The target is a DUF4280 domain-containing protein from Bacteroidota, with the sequence MPHKLTEKAILLCDKGAKPSQLKVTSQTFSKAENKLIATEQDKQPEINIPSFGVCAVTKSKCSPAIIKWEKTTEKDTINNYKILTEDSTCKCTMGGKISVQNKGHSEKHEIV

The starting design is a minibinder of 68 residues, with the sequence SNMSPAERAAARARLTPRVRAELEKLLPVKFKEQKEKNPGKSDAEVQKILDKAFRQMVTAQVEVEIDQ

Predicted starting complex, target first:
Amino acid sequence: MPHKLTEKAILLCDKGAKPSQLKVTSQTFSKAENKLIATEQDKQPEINIPSFGVCAVTKSKCSPAIIKWEKTTEKDTINNYKILTEDSTCKCTMGGKISVQNKGHSEKHEIV
Amino acid sequence: SNMSPAERAAARARLTPRVRAELEKLLPVKFKEQKEKNPGKSDAEVQKILDKAFRQMVTAQVEVEIDQ
């Protein structure tokens, strides 16, 4: 079972030139290792998901516009938002697949 | 940009080693993803595809950083 994501998780787009560090704004109180836990609402380009550098599709700097996170928790929520996990992915509008390279913390609690 | 050609060349020379080094850290992950997308290709074939894409990405990323 996957572990939850926190702020400072390392994200990678398969079309990007750089990893990017997740920022959490969807809630300010639930933490793992003193880092805010990420939810499905942490999806805004440049606010929650910084640029992945140049995009192989557009040949210009990425601004990762996504629709929604997939593979979030099925039951566990924070503020009624599903929680992001190591298996969570999303796609940007240019077709890049965004995935988690590092969850941002070392706790090993599995989440459902 | 108001940067002269000589100034751009100097910036490119300064930025390229760092951009290459950072992108090199991603190559193992990108290689695995390319192998998964190309299960019928040998490691050597996949590496050639990746090498070409890598060079293009370094060049493009450096130009983005010059323009910032």
């Amino acid at each position: 079972m996957p572990h939850k994501l926190t702020e400072k998780a390392i994200l990678l787009c398969d079309k990007g030139a750089k990893p990017s560090q997740l920022k959490v704004t969807s809630q300010t109180f639930s933490k793992a290792e003193n880092k805010l836990i990420a939810t499905e609402q942490d999806k805004q380009p440049e606010i929650n998901i910084p640029s992945f550098g140049v995009c192989a599709v557009t040949k210009s700097k990425c601004s990762p516009a996504i629709i929604k996170w997939e593979k979030t928790t099925e039951k566990d929520t924070i503020n009624n938002y599903k929680i992001l996990t190591e298996d969570s992915t999303c796609k940007c509008t240019m077709g890049g697949k965004i995935s988690v390279q590092n969850k941002g913390h070392s706790e090993k609690h599995e989440i459902v | 940009s108001n940067m002269s050609p000589a100034e751009r060349a100097a910036a490119r020379a300064r930025l390229t080693p760092r951009v290459r080094a950072e992108l090199e850290k991603l190559l193992p992950v990108k290689f695995k993803e390319q192998k998964e997308k190309n299960p019928g290709k040998s490691d050597a074939e996949v590496q050639k595809i990746l090498d070409k894409a890598f060079r293009q990405m370094v060049t493009a990323q450096v130009e983005v950083e010059i323009d910032q």

The site lies mostly on the target's loops. The binder's first helix runs along the target segment from L12 to P19, where hydrophobic surface is interspersed with the charges of D14, K15 and K18. Its second helix spans from this segment to the target's G53, V54, A56 and K61. All structures and binding outcomes described here are computational predictions rather than measurements.

The first candidate combines K to L at position 30 with Q to R at position 61. The original residues hydrogen-bond to the target backbone at G16 and V54, respectively. With this pair, predicted binding suffers. The binder can no longer be placed reliably, perhaps because those bonds anchor it, although neither substitution can be blamed alone.

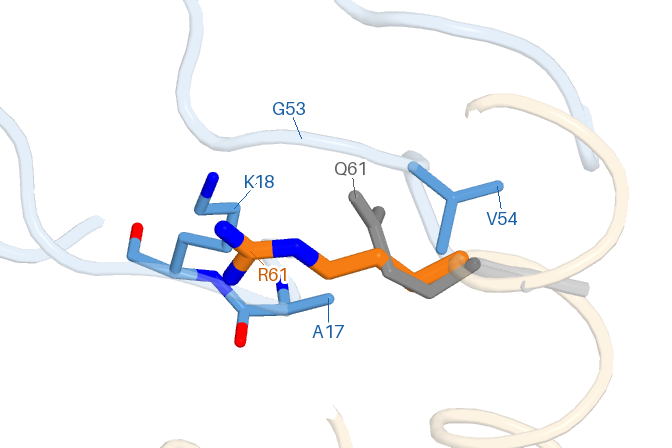
Q to R at position 61, overlaid on the earlier pose, with the old side chain gray, the new orange, and target A17, K18, G53 and V54 blue. The close-ups each come from a single predicted structure, whose polar contacts are dashed; some don't hold up in repeat predictions, and the text doesn't count them.

E to W at position 22 replaces a first-helix residue that has no stable target contact. Applied to this binder, it is predicted to be detrimental. The binding geometry becomes uncertain, for reasons the contacts do not reveal.

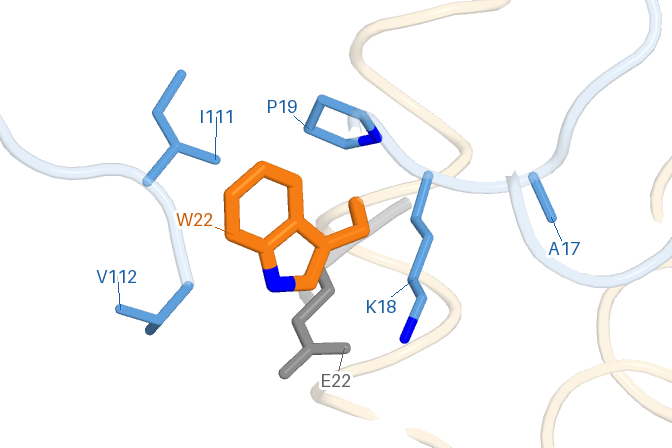
E to W at position 22, with target A17, K18, P19, I111 and V112.

The next candidate pairs K to Q at position 37 with Q to M at position 68. The lysine forms a salt bridge with target D14 near the like-charged K15, while the terminal glutamine grazes target K61. According to the model, the pair likely has no appreciable effect on binding. Binder Q37 hydrogen-bonds to D14 and M68 finds no lasting partner, so relief of repulsion may offset the lost bridge. Neither substitution is retained.

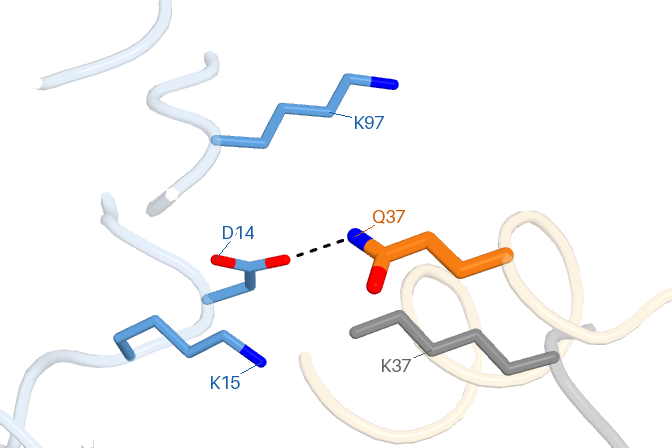
K to Q at position 37, with target D14, K15 and K97.

Q to V at position 61 removes a side chain that lies against target A17, K18, G53 and V54 and bonds to the V54 backbone. With valine introduced, predicted affinity falls. No dependable pose emerges, plausibly because valine's short, nonpolar side chain cannot supply that bond.

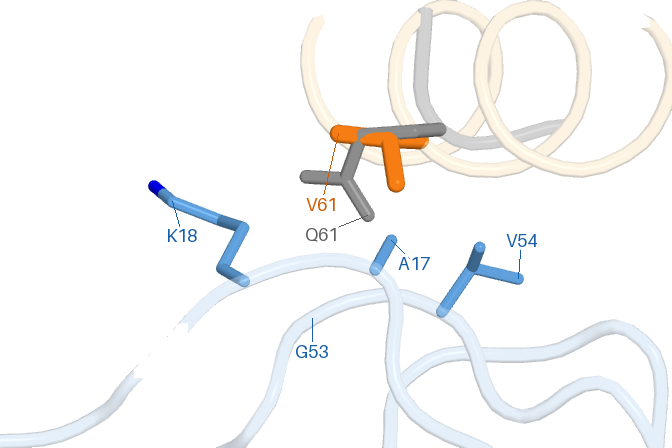
Q to V at position 61, overlaid on the earlier pose, with target A17, K18, G53 and V54.

E to L at position 22 again replaces the unengaged glutamate. Modelled binding after the substitution is reduced, and the binder's placement is unresolved. Together with the tryptophan result, this suggests that the position disfavors hydrophobic residues.

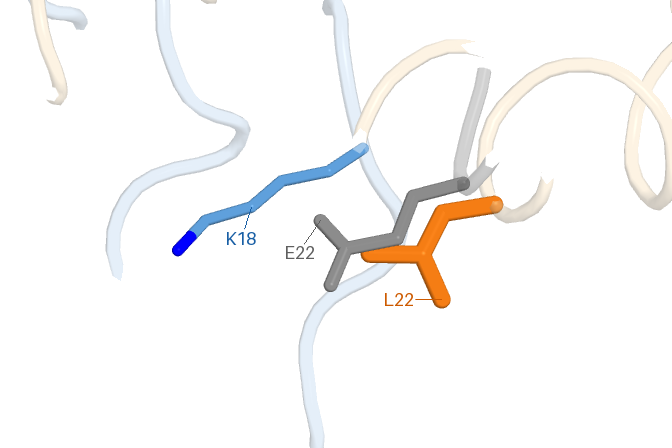
E to L at position 22, with target K18.

A to G at position 60 and V to L at position 64 alter second-helix residues that both rest on target V54, the valine also reaching K61. Relative to the running best, this variant improves predicted binding, and both substitutions are carried forward. Binder G60 only brushes V54, whereas L64 adds target G53 to the valine's partners; binder Q61 loses its packing against V54. Leucine's longer reach may be responsible, but its contribution is not isolated.

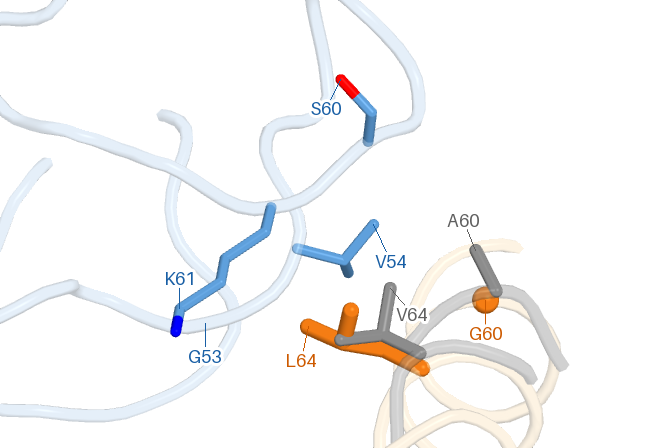
V to L at position 64 and A to G at position 60, with target G53, V54, S60 and K61.

E to M at position 33 replaces a first-helix glutamate lying against target D14, which is also negative. Here predicted binding improves greatly, and the candidate becomes the running best. Methionine contacts target L12 and D14. Binder E22 gains a salt bridge to target K18, and binder K30 gains packing against target L12 and a bond to the C13 backbone. Exchanging repulsion for a flexible hydrophobic contact probably seats the helix better.

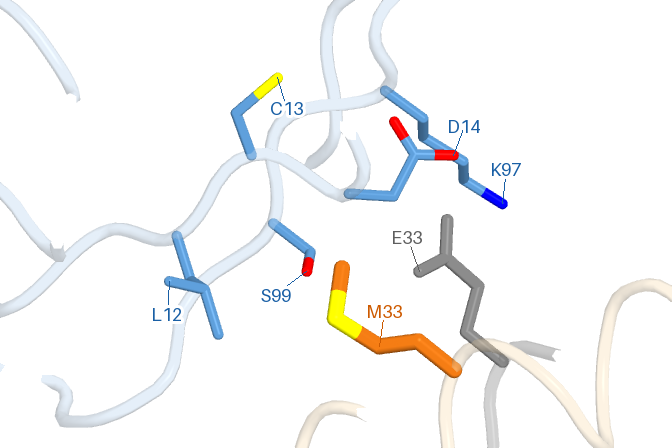
E to M at position 33, with target L12, C13, D14, K97 and S99.

Q to Y at position 61 exchanges the glutamine that still contacts target A17 and K18 and bonds to the V54 backbone. It is predicted to be severely detrimental. As with valine, no reliable complex results, suggesting that glutamine's length and amide both matter.

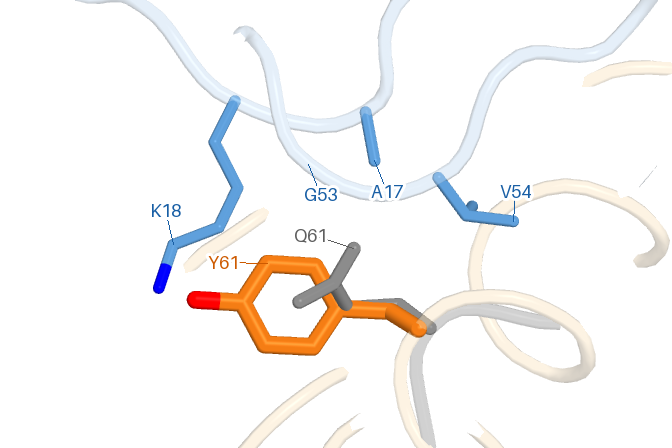
Q to Y at position 61, overlaid on the earlier pose, with target A17, K18, G53 and V54.

L to F at position 26 accompanies M to G at position 57. The leucine touches target K18 and P19, and the methionine covers G16, A17, V54 and A56. The model indicates that the pair likely diminishes binding. Phenylalanine keeps only P19, glycine scarcely reaches A17 and V54, and binder E22 loses its salt bridge. Lost packing at either position could account for the decline.

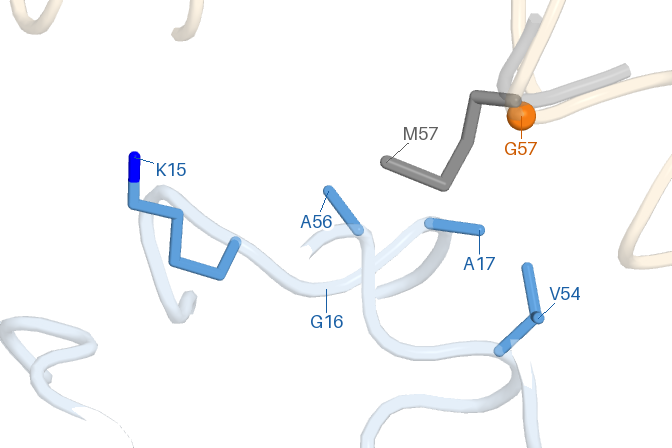
M to G at position 57, with target K15, G16, A17, V54 and A56.

L to R at position 23 changes a first-helix residue resting on target A17. With arginine introduced, computed affinity falls sharply. The pose becomes uncertain, and a long, charged side chain seems poorly matched to alanine's small nonpolar surface.

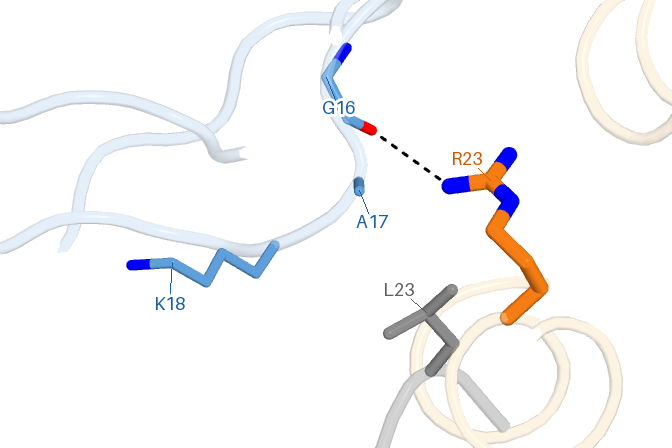
L to R at position 23, with target G16, A17 and K18.

L to Y at position 26 changes only the leucine beside target K18 and P19. Predicted binding is reduced. Like phenylalanine, tyrosine retains just P19, which suggests that a rigid ring fits here less well than a branched aliphatic chain.

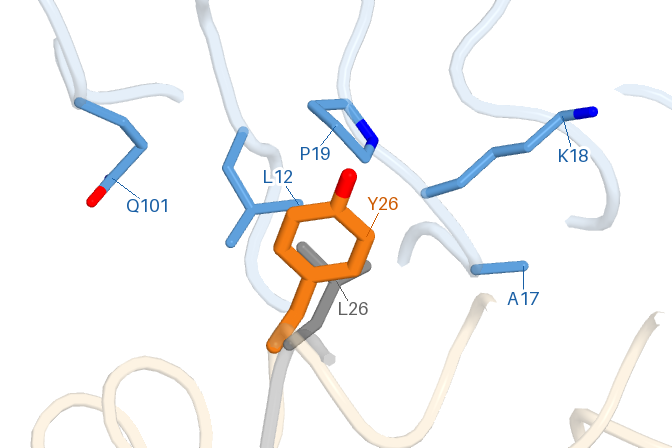
L to Y at position 26, with target L12, A17, K18, P19 and Q101.

Another candidate makes L to W at position 26 and L to W at position 64, replacing contacts with target K18 and P19 and with G53, V54 and K61, respectively. Relative to the running best, it greatly reduces modelled binding. No trustworthy arrangement is found; excess bulk at either position is a possible cause.

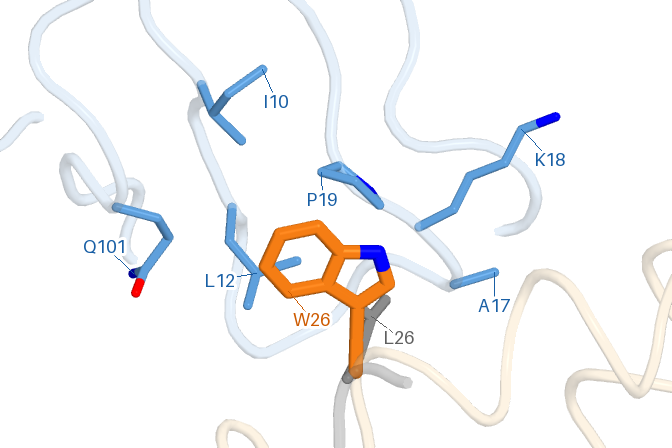
L to W at position 26, with target I10, L12, A17, K18, P19 and Q101.

E to D at position 22 shortens the side chain now bridged to target K18. Predicted binding is essentially unaffected, and glutamate stays. The bridge and some packing elsewhere disappear, while binder M33 gains target C13 and binder K37 bonds to the target's G95 backbone. Given the hydrophobic variants, polarity or charge may matter more here than the bridge itself.

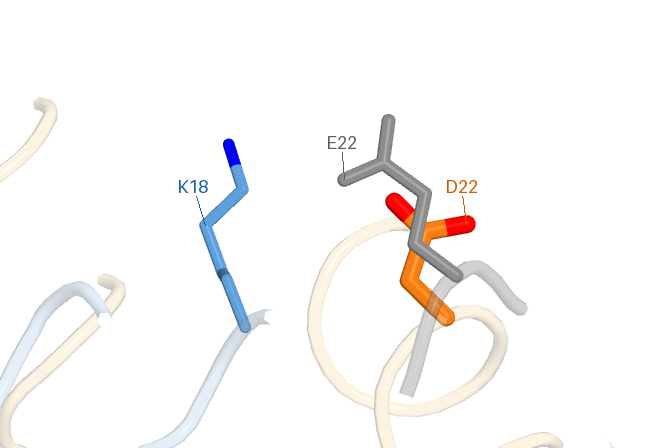
E to D at position 22, with target K18.

A to L at position 53 enlarges a second-helix residue with no persistent target contact. The substitution is predicted to be beneficial and joins the running best. Leucine meets target K15, probably exploiting the hydrocarbon stem of that lysine. Binder M33 gains target C13, and binder Q34 and K37 add contacts with target D14, although binder L26 and M57 give up some packing.

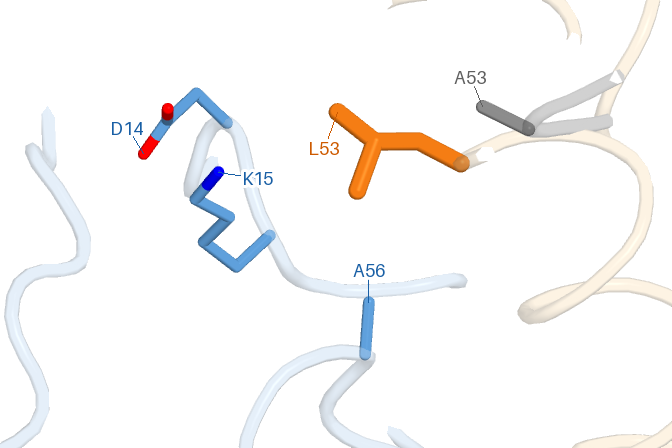
A to L at position 53, with target D14, K15 and A56.

K to Q at position 30 replaces a lysine that lies against target L12 and bonds to the C13 and G16 backbone. By the model's account, it likely diminishes binding greatly. Glutamine keeps those contacts and adds target D14, so the local contacts do not explain the loss. The missing positive charge may matter, as may binder K37, L53 and E65 losing target K97, K15 and K18, respectively.

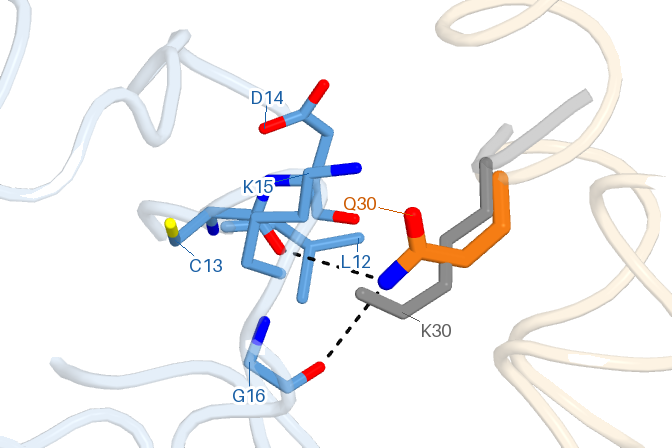
K to Q at position 30, with target L12, C13, D14, K15 and G16.

L to W at position 23 enlarges the residue facing target A17. With tryptophan in place, expected affinity drops steeply. The ring still touches A17, but binder Q34 loses its bond to target D14, and binder K37 leaves target G95 and K97. The added bulk may displace the first helix.

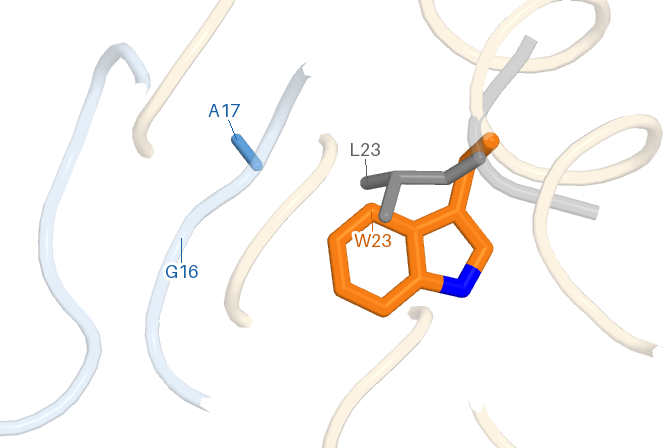
L to W at position 23, with target G16 and A17.

E to Y at position 65 replaces a second-helix glutamate that forms a salt bridge with target K18. Binding after this substitution is predicted to be weaker. Tyrosine hydrogen-bonds to K18, presumably an incomplete replacement for the charge pair, and some first-helix packing is lost.

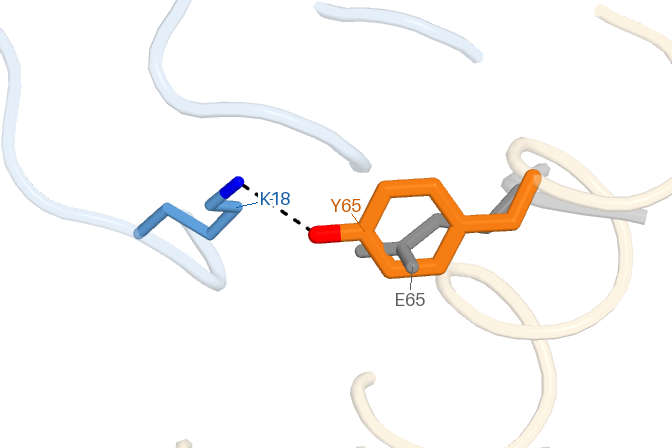
E to Y at position 65, with target K18.

M to Y at position 33 comes with G to Y at position 60. The methionine covers target L12, C13 and D14, while the glycine skims V54. Against the running best, the variant greatly reduces computed binding. Binder Y33 trades C13 for hydrogen bonds to target S99 and Q101, and binder Y60 contacts target V54 and K59. Binder Q34 and K37 lose contacts, however, so either ring may shift the interface.

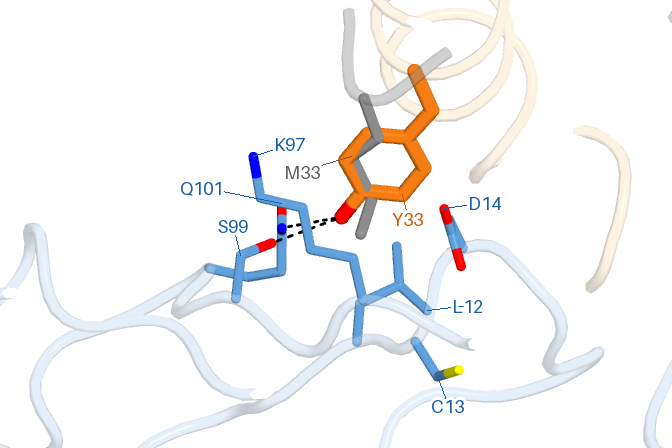
M to Y at position 33, with target L12, C13, D14, K97, S99 and Q101.

L to F at position 23 places a smaller ring than tryptophan's where leucine meets target A17. Predicted binding suffers greatly. That contact persists, but binder Q34, K37 and L53 lose target D14, K97 and K15, respectively. All the replacements here are larger than leucine, consistent with limited room.

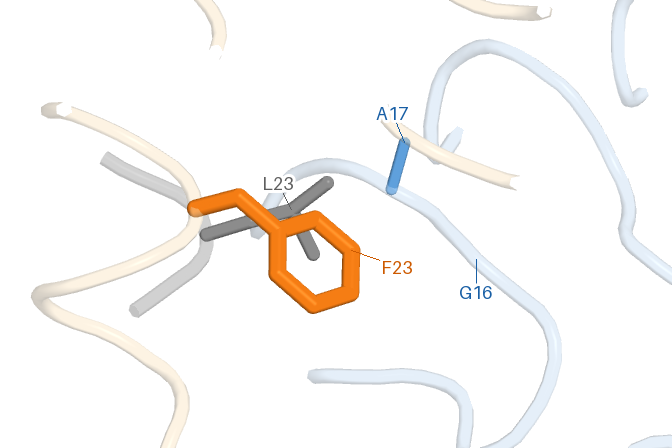
L to F at position 23, with target G16 and A17.

The best design overall carries E to M at position 33, A to L at position 53, A to G at position 60 and V to L at position 64. It has a confidently modelled interface and is predicted to bind far better than the starting design. Its sequence is SNMSPAERAAARARLTPRVRAELEKLLPVKFKMQKEKNPGKSDAEVQKILDKLFRQMVTGQVELEIDQ

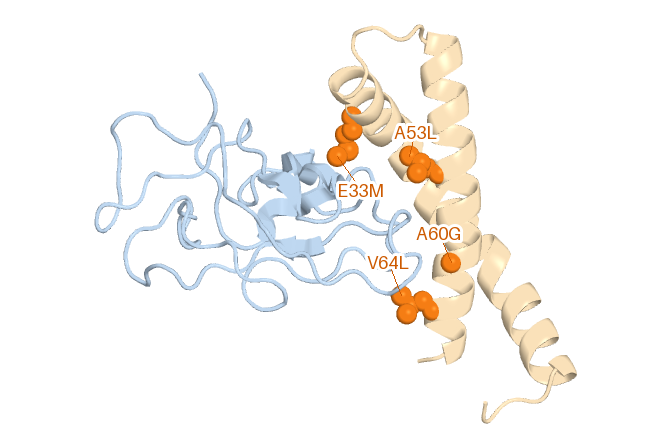
The final complex, with the target pale blue, the binder pale orange and the side chains that differ from the start as orange spheres.

Against this target, the predictions favor moderately sized hydrophobic side chains arranged around polar contacts to the backbone. These are methionine at binder position 33, in place of an acid beside target D14, and leucines at 23, 26 and 53, facing target A17, L12 and K15. Leucine at 64 is favored together with glycine at 60, while support for methionine at 57 comes only from a paired substitution. Binder K30 and Q61 supply backbone hydrogen bonds and are best retained, as are glutamate at 65, opposite target K18, and an acidic residue at 22. The predictions disfavor hydrophobic residues at 22, arginine at 23, and aromatic rings at 23, 26, 61 and 65, even where a ring preserves a local contact.